User: A phenylalanine sits just after a loop in holo-[acyl-carrier-protein] synthase from Nitrosomonas europaea, and a helix of a 74-residue minibinder lies across it. What does the starting interface look like?

The target sequence is MIYGIGTDLVDPARIASSLERYGEQFARRVLADSEWPDYLEHIKPALFLAKRFAAKEAFSKATGTGLRAPVMFGNMAVQHDSQGKPYFEFQQELAEWIGQRGITRHHLSISDELTMVSAFVVLEK

The starting binder is DVKEFYEILREMKTADPDEAFRLLLRLFAIVEKGIEEKGDRDPEVYRMFSIAQFFFVQALIKGVPLSEIDVSDF

The two are predicted to dock like this:
Amino acid sequence: MIYGIGTDLVDPARIASSLERYGEQFARRVLADSEWPDYLEHIKPALFLAKRFAAKEAFSKATGTGLRAPVMFGNMAVQHDSQGKPYFEFQQELAEWIGQRGITRHHLSISDELTMVSAFVVLEK
Amino acid sequence: DVKEFYEILREMKTADPDEAFRLLLRLFAIVEKGIEEKGDRDPEVYRMFSIAQFFFVQALIKGVPLSEIDVSDF
């Protein structure tokens, strides 16, 4: 059964502008600590951030709460499996919150085109 | 630190973008200190964290004017 769905669209140029103006401290507010090493080595840092932002925003919409603690950027990380499929890894506090709401599985899809990034999240109960 | 958080939040609404970013980083620092002292499940720390992140998204990513950002529902 579907608990919720969420989608988000992000213009990477908007992320790039903020990253250029505010630097590392801006990026740290978008990422979980576990995402930081990959961010530092990514050839397109604004695109990396845009994908993480879109995914996490879509998740917050799928829960129905928006970004409210414990649904926070630092409490979730986007990881990829051996086939390159994206998924969320949750810190303990958020994982417990998800379980208490009856959410049993999630699905994450991320797409990008020249000027836009989209993310789509489905939560099952 | 709760009083300081809301004083900074009020100041941020009339600040220019560069000062608003510096103030926002201070809000996150207050939240992080609150987590260290009271744990990550304290209701007031949660509310402050949610407000700071909402401002971050609305102002710096979505470009909403600071004076138009409404946090009354938190």

Model: All structures and binding effects here are computed, not measured. That residue is target Phe73, and the binder meets it with Gln53, Phe56 and Val57 of helix 3. The same helix continues over a hydrophobic patch formed by target Ile15, Phe26, Val30 and Phe53. Binder helix 2 lies alongside, making salt bridges to target Arg21 and Arg29. This design is the first baseline, and a variant replaces the baseline only if it is predicted to bind better.

User: Binder Gln53 rests against target Met72 and Phe73 and hydrogen-bonds to the Phe73 backbone. Binder Asp73, in a loop, has a backbone hydrogen bond with target Arg68. What's the effect of Q53L plus D73E on binding?

Model: Negative, and strongly so in the prediction. The binder no longer settles into a reliable position, so there are no new contacts to describe. Leucine lacks glutamine's polar amide, which may matter, but this variant alone cannot separate the two substitutions.

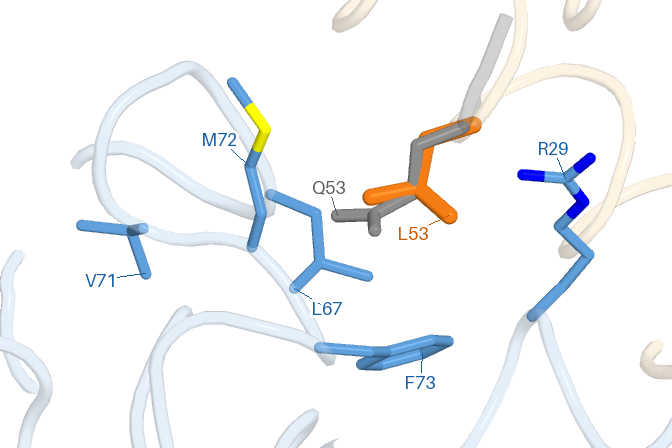
Q53L is shown near target Met72 and Phe73, with the old side chain in gray, the new one in orange and target residues in blue. Only one of the repeated predictions is pictured each time, with dashes for its possible hydrogen bonds; only those that persist from model to model count as bonds in the text.

User: Binder Pro17, in helix 2, only grazes target Arg21 and Tyr22. Does the P17R variant still hold onto the target as well as before?

Model: Yes, it is predicted to hold about as well, so the baseline stays. The arginine just brushes Tyr22, and neighboring binder Asp18 gains a hydrogen bond to that tyrosine. Position 17 seems too peripheral to contribute much.

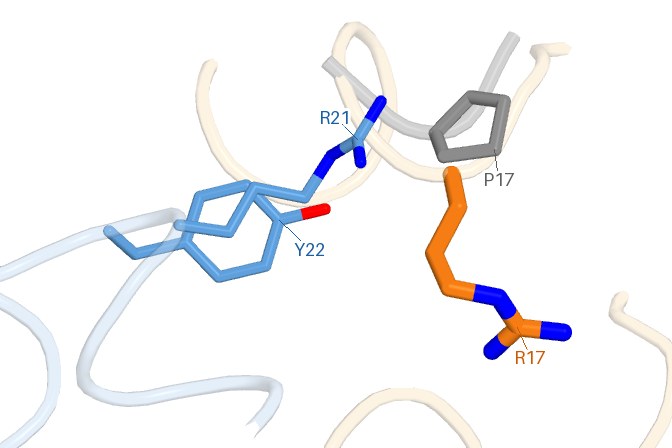
P17R is shown beside target Arg21 and Tyr22.

User: Back at binder Gln53, which lies on target Met72 and Phe73, does Q53S reduce the binder's affinity?

Model: Yes, it reduces the predicted affinity. Serine touches target Leu67 but gives up the packing on Met72 and Phe73, along with the hydrogen bond. Farther away, links to target Glu93 and Glu96 are lost too. Serine is polar, but probably too short to fill glutamine's place.

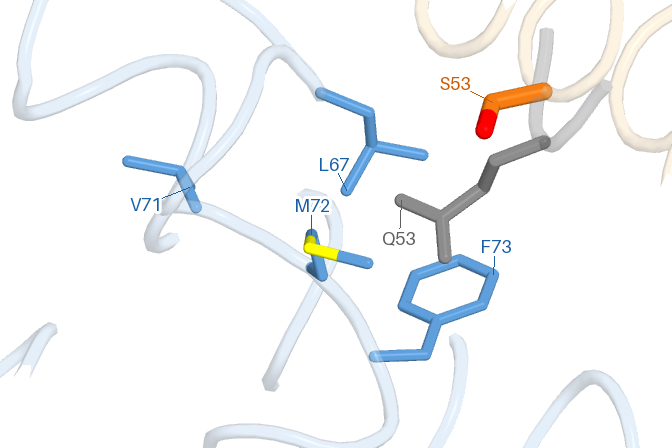
Q53S is shown with target Leu67, Val71, Met72 and Phe73.

User: Glutamate is about as long as the glutamine that reaches target Met72 and Phe73. Does Q53E make the binder bind better?

Model: No, it is predicted to bind far worse. The glutamate makes only glancing contact with target Arg29, Leu67, Met72 and Phe73. Length is evidently not enough, and a likely reason is the cost of drawing a charged group out of water into a largely nonpolar spot.

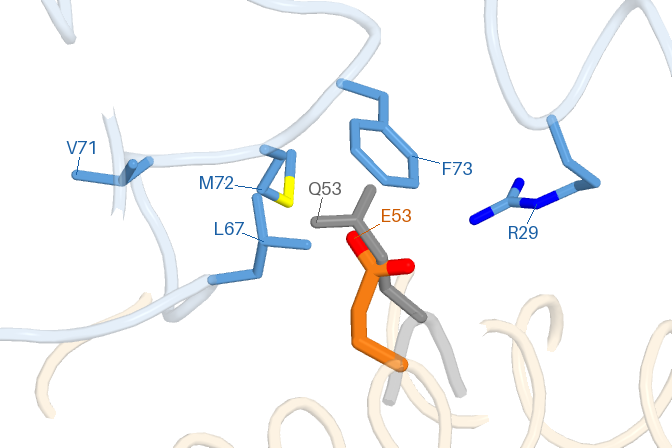
Q53E is shown among target Arg29, Leu67, Met72 and Phe73.

User: Binder Asp73 has that backbone hydrogen bond with target Arg68. What's the effect of D73E by itself?

Model: Neutral, as computed, and it is not kept. The longer side chain forms a salt bridge with Arg68, perhaps too exposed to water to add much. This points to Q53L as the damaging half of the earlier pair.

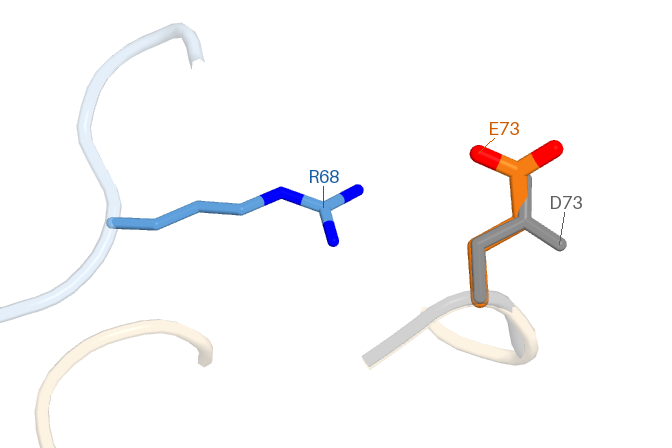
D73E is shown next to target Arg68.

User: Binder Tyr46, in helix 3, lies against target Ala69, Pro70 and Glu93 and hydrogen-bonds to the glutamate. Does the Y46K variant hold on as well as the baseline?

Model: Yes, just about as well in the prediction, so tyrosine stays. Lysine keeps the Ala69 contact and forms a salt bridge with Glu93 but leaves Pro70. The charge pair plausibly makes up for the ring's lost packing.

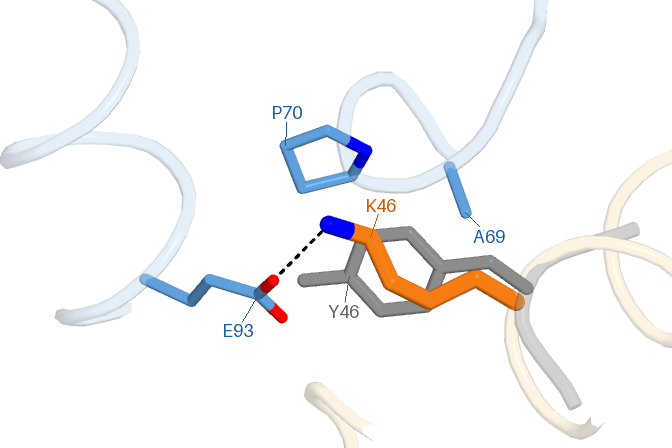
Y46K is shown with target Ala69, Pro70 and Glu93.

User: Binder Ile61, late in helix 3, nestles against target Ile15, Phe26 and Phe53 and has a backbone hydrogen bond with Arg14. Does I61F reduce affinity?

Model: Yes, modelled affinity falls. The ring reaches the same hydrophobic residues, but the bond to Arg14 disappears, and adjacent binder Leu60 loses its hold on target Ser18 and Tyr22. The bulkier side chain probably pushes this end of the helix out of place.

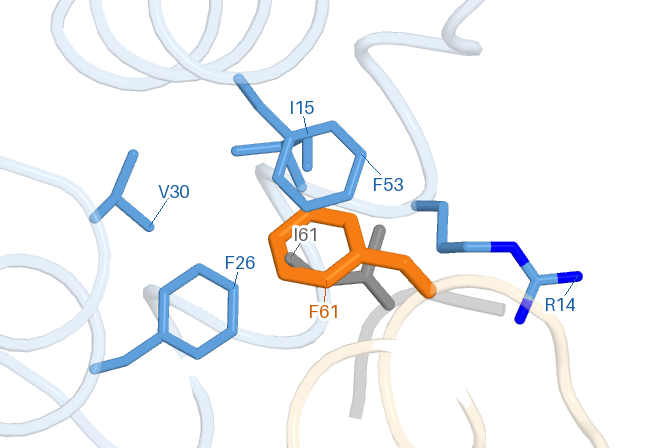
I61F is shown among target Arg14, Ile15, Phe26 and Phe53.

User: Binder Ser50, in helix 3, touches target Arg68 and hydrogen-bonds to the backbone of Ala69. Quick question: does S50F improve binding?

Model: No, predicted binding is far worse, and no trustworthy bound arrangement emerges. Phenylalanine cannot make the hydroxyl's hydrogen bond, and there is probably no room for a ring so close to the target loop.

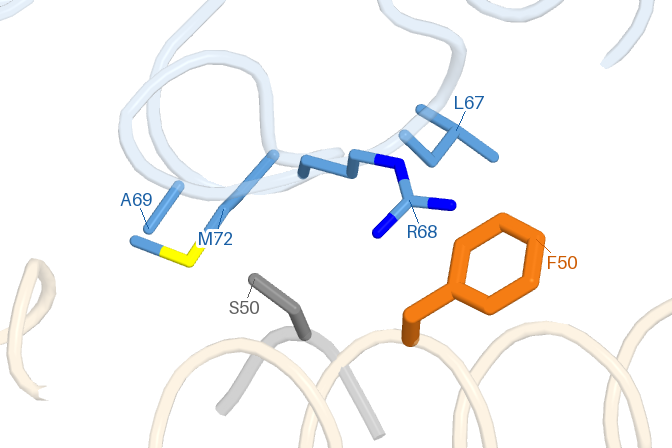
S50F is shown with target Leu67, Arg68, Ala69 and Met72.

User: Binder Tyr46 contacts target Ala69, Pro70 and Glu93, while binder Lys62, at the far end of helix 3, pairs with target Glu57. What's the effect of Y46R plus K62R?

Model: Positive, by prediction, and both substitutions enter the baseline. Arg46 rests on target Ala69 and forms a salt bridge with Glu93. Arg62 pairs with target Asp8, hydrogen-bonds to the Leu9 backbone and lies against Phe53, although it also approaches the positive charge of target Lys61. Arginine's broad, flat tip can combine charge pairing, hydrogen bonding and packing, but this variant does not show which position supplies the gain.

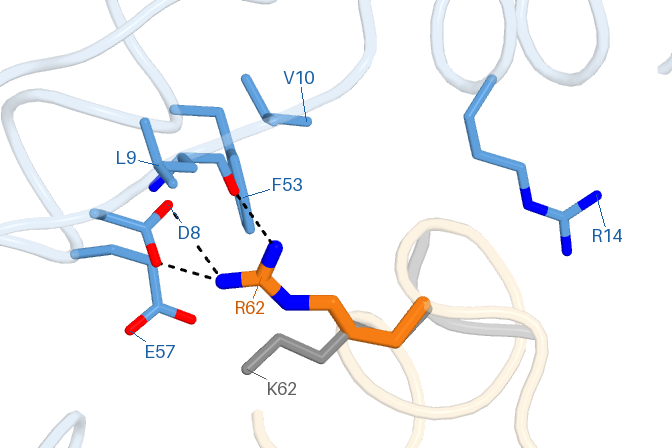
K62R is shown with target Asp8, Leu9, Phe53 and Glu57.

User: In this baseline, binder Gln53 touches target Met72 and Phe73 without its hydrogen bond, and Arg62 has the contacts just described. Does a variant with Q53E and R62K still hold on as well?

Model: No, it is expected to hold less well. Lys62 pairs with target Asp8 and Glu57 but loses Leu9 and Phe53. Glu53 keeps its packing and even bonds to the target Phe73 backbone, so that bond alone does not ensure a good result. Either the charge at position 53 or the loss of arginine could be responsible, or both.

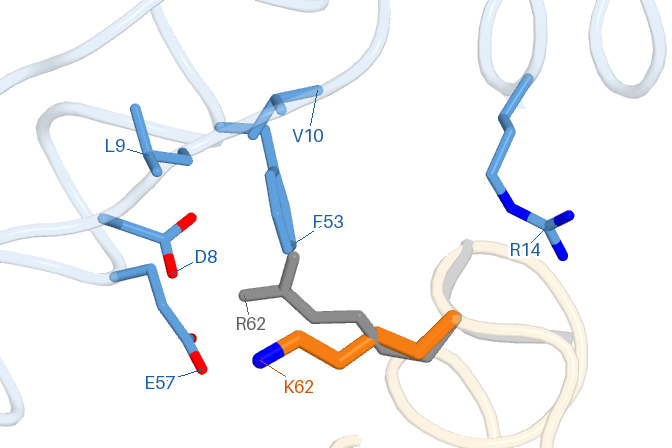
R62K is shown near target Asp8, Leu9, Phe53 and Glu57.

User: Binder Pro17 now leans on target Arg21. Does P17I reduce affinity?

Model: No, it leaves predicted affinity about where it is, and proline stays. Isoleucine only skims target Arg21 and Tyr22. Neither a charged nor a hydrophobic replacement matters here, as fits a position on the rim.

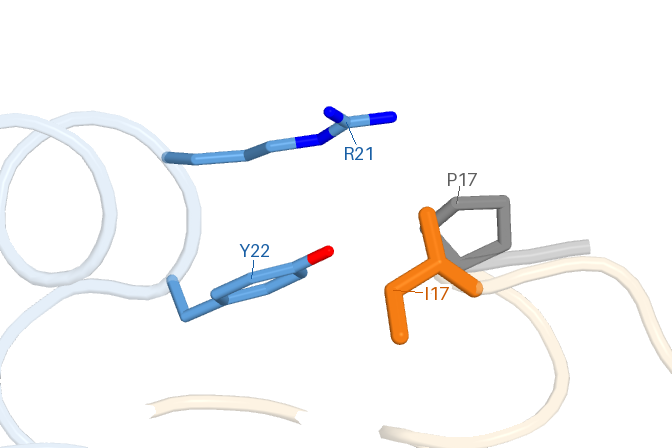
P17I is shown beside target Arg21 and Tyr22.

User: Binder Leu60, in helix 3, sits against target Tyr22 and Phe26, with a backbone hydrogen bond to Ser18. Does L60F make the binder bind better?

Model: Yes, predicted binding goes up by a large margin, and this becomes the baseline. Phe60 keeps the Ser18 bond and the Tyr22 contact but no longer rests on Phe26. An aromatic ring may suit Tyr22 better than leucine does, though the contacts alone do not explain so large a gain.

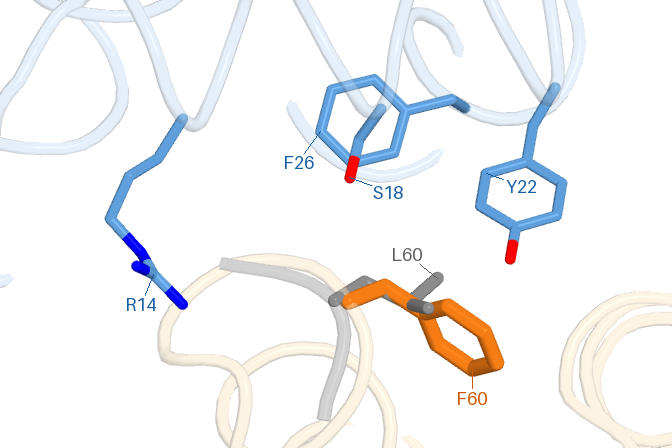
L60F is shown with target Arg14, Ser18, Tyr22 and Phe26.

User: Binder Met12, in helix 1, has no lasting contact with the target, and binder Asp73 still has its backbone bond with target Arg68. What's the effect of M12I with D73G?

Model: Neutral in the prediction, so neither is carried forward. Ile12 also stays clear of the target, and Gly73 preserves the bond to Arg68. Since glutamate is tolerated there too, the side chain at binder position 73 appears dispensable.

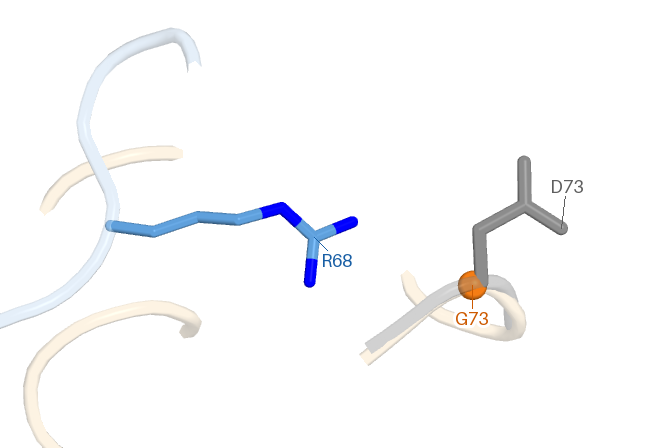
D73G is shown next to target Arg68.

User: Binder Arg46 touches target Ala69 and pairs with Glu93. Does the reversal R46Y hold on as well as the baseline?

Model: Yes, computed binding is about the same, and arginine remains. Tyrosine lies on Ala69 and Glu93, with a hydrogen bond replacing the salt bridge. This suggests that K62R supplies most of the earlier joint gain, though the comparison is now made with Phe60 present.

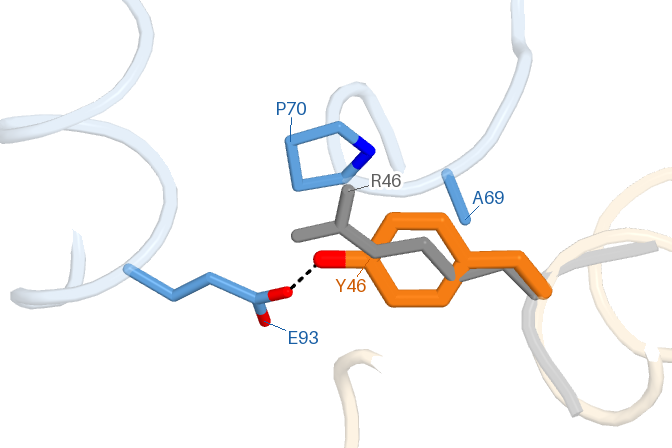
R46Y is shown with target Ala69, Pro70 and Glu93.

User: Binder Phe49, in helix 3, presses on target Met72. Does F49A reduce affinity?

Model: No, it raises predicted affinity slightly, and it joins the baseline. Alanine still reaches Met72, and binder Gln53, a helical turn away, gains a hydrogen bond to the backbone of target Val71. Removing the ring may let the helix settle more comfortably against this loop.

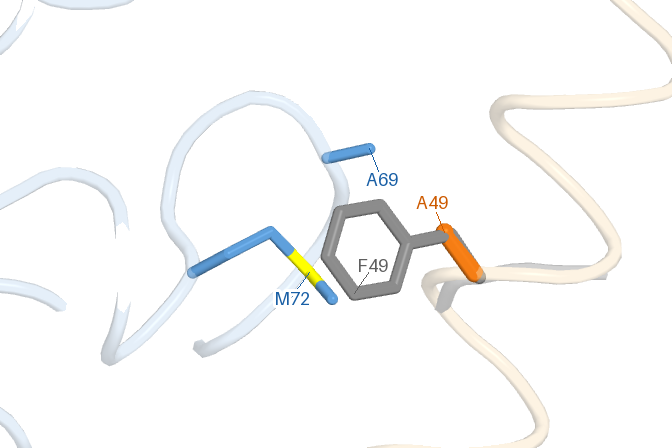
F49A is shown near target Ala69 and Met72.

User: Binder Phe55 is also in helix 3 but makes no consistent contact with the target. Does F55V improve binding?

Model: No, predicted binding stays about the same, and the baseline is unchanged. Valine does not engage the target either, probably because this position faces away from it, and a few shifted contacts elsewhere have no clear net effect.

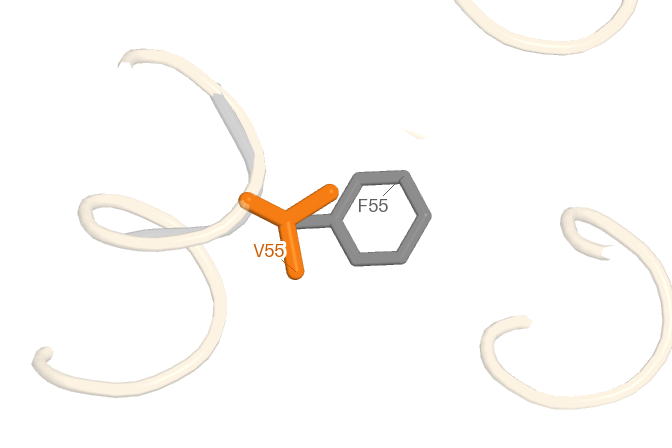
F55V is shown with no target residue close enough to be drawn.

User: Which design is best overall?

Model: The one carrying Y46R, F49A, L60F and K62R. It is predicted to bind far better than the start, and its interface is modelled with confidence.

Its sequence is DVKEFYEILREMKTADPDEAFRLLLRLFAIVEKGIEEKGDRDPEVRRMASIAQFFFVQAFIRGVPLSEIDVSDF

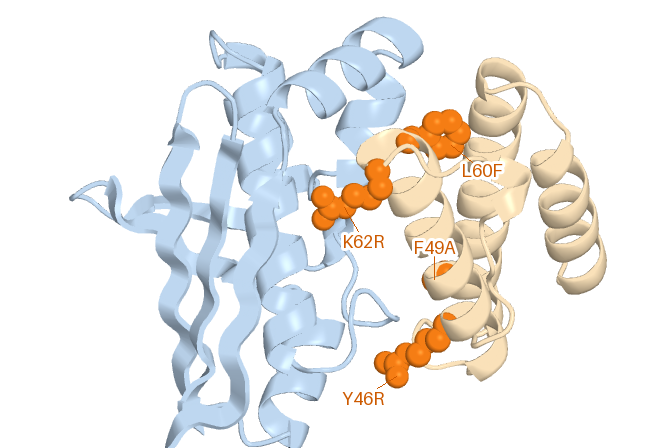
The final complex is shown with the target in pale blue, the binder in pale orange and the side chains that differ from the start as orange spheres.

User: So what does this target want from a binder?

Model: The predictions favor a helix that is hydrophobic over the target's aromatic patch and carries neutral polar groups beside its loop. Binder Phe56, Val57 and Ile61 cover the patch, with isoleucine preferred to phenylalanine at 61, while Phe60 against target Tyr22 gives the largest predicted gain. Beside the loop, they favor a small serine at binder position 50, glutamine at 53 and, slightly, alanine at 49.

Toward the ends of the helix, they appear to favor arginine at 62, facing target Asp8 and Glu57, and accept tyrosine, lysine or arginine at 46, facing target Glu93. Helix 2 adds packing through binder Phe21, Leu25 and Phe28 and salt bridges through Asp18 and Glu32, although these, like positions 56 and 57, are not varied here. The substitutions at binder positions 12, 17, 55 and 73 make little predicted difference. What the predictions advise against is a bulky ring at 50 or 61, and a shorter, acidic or purely hydrophobic replacement for Gln53.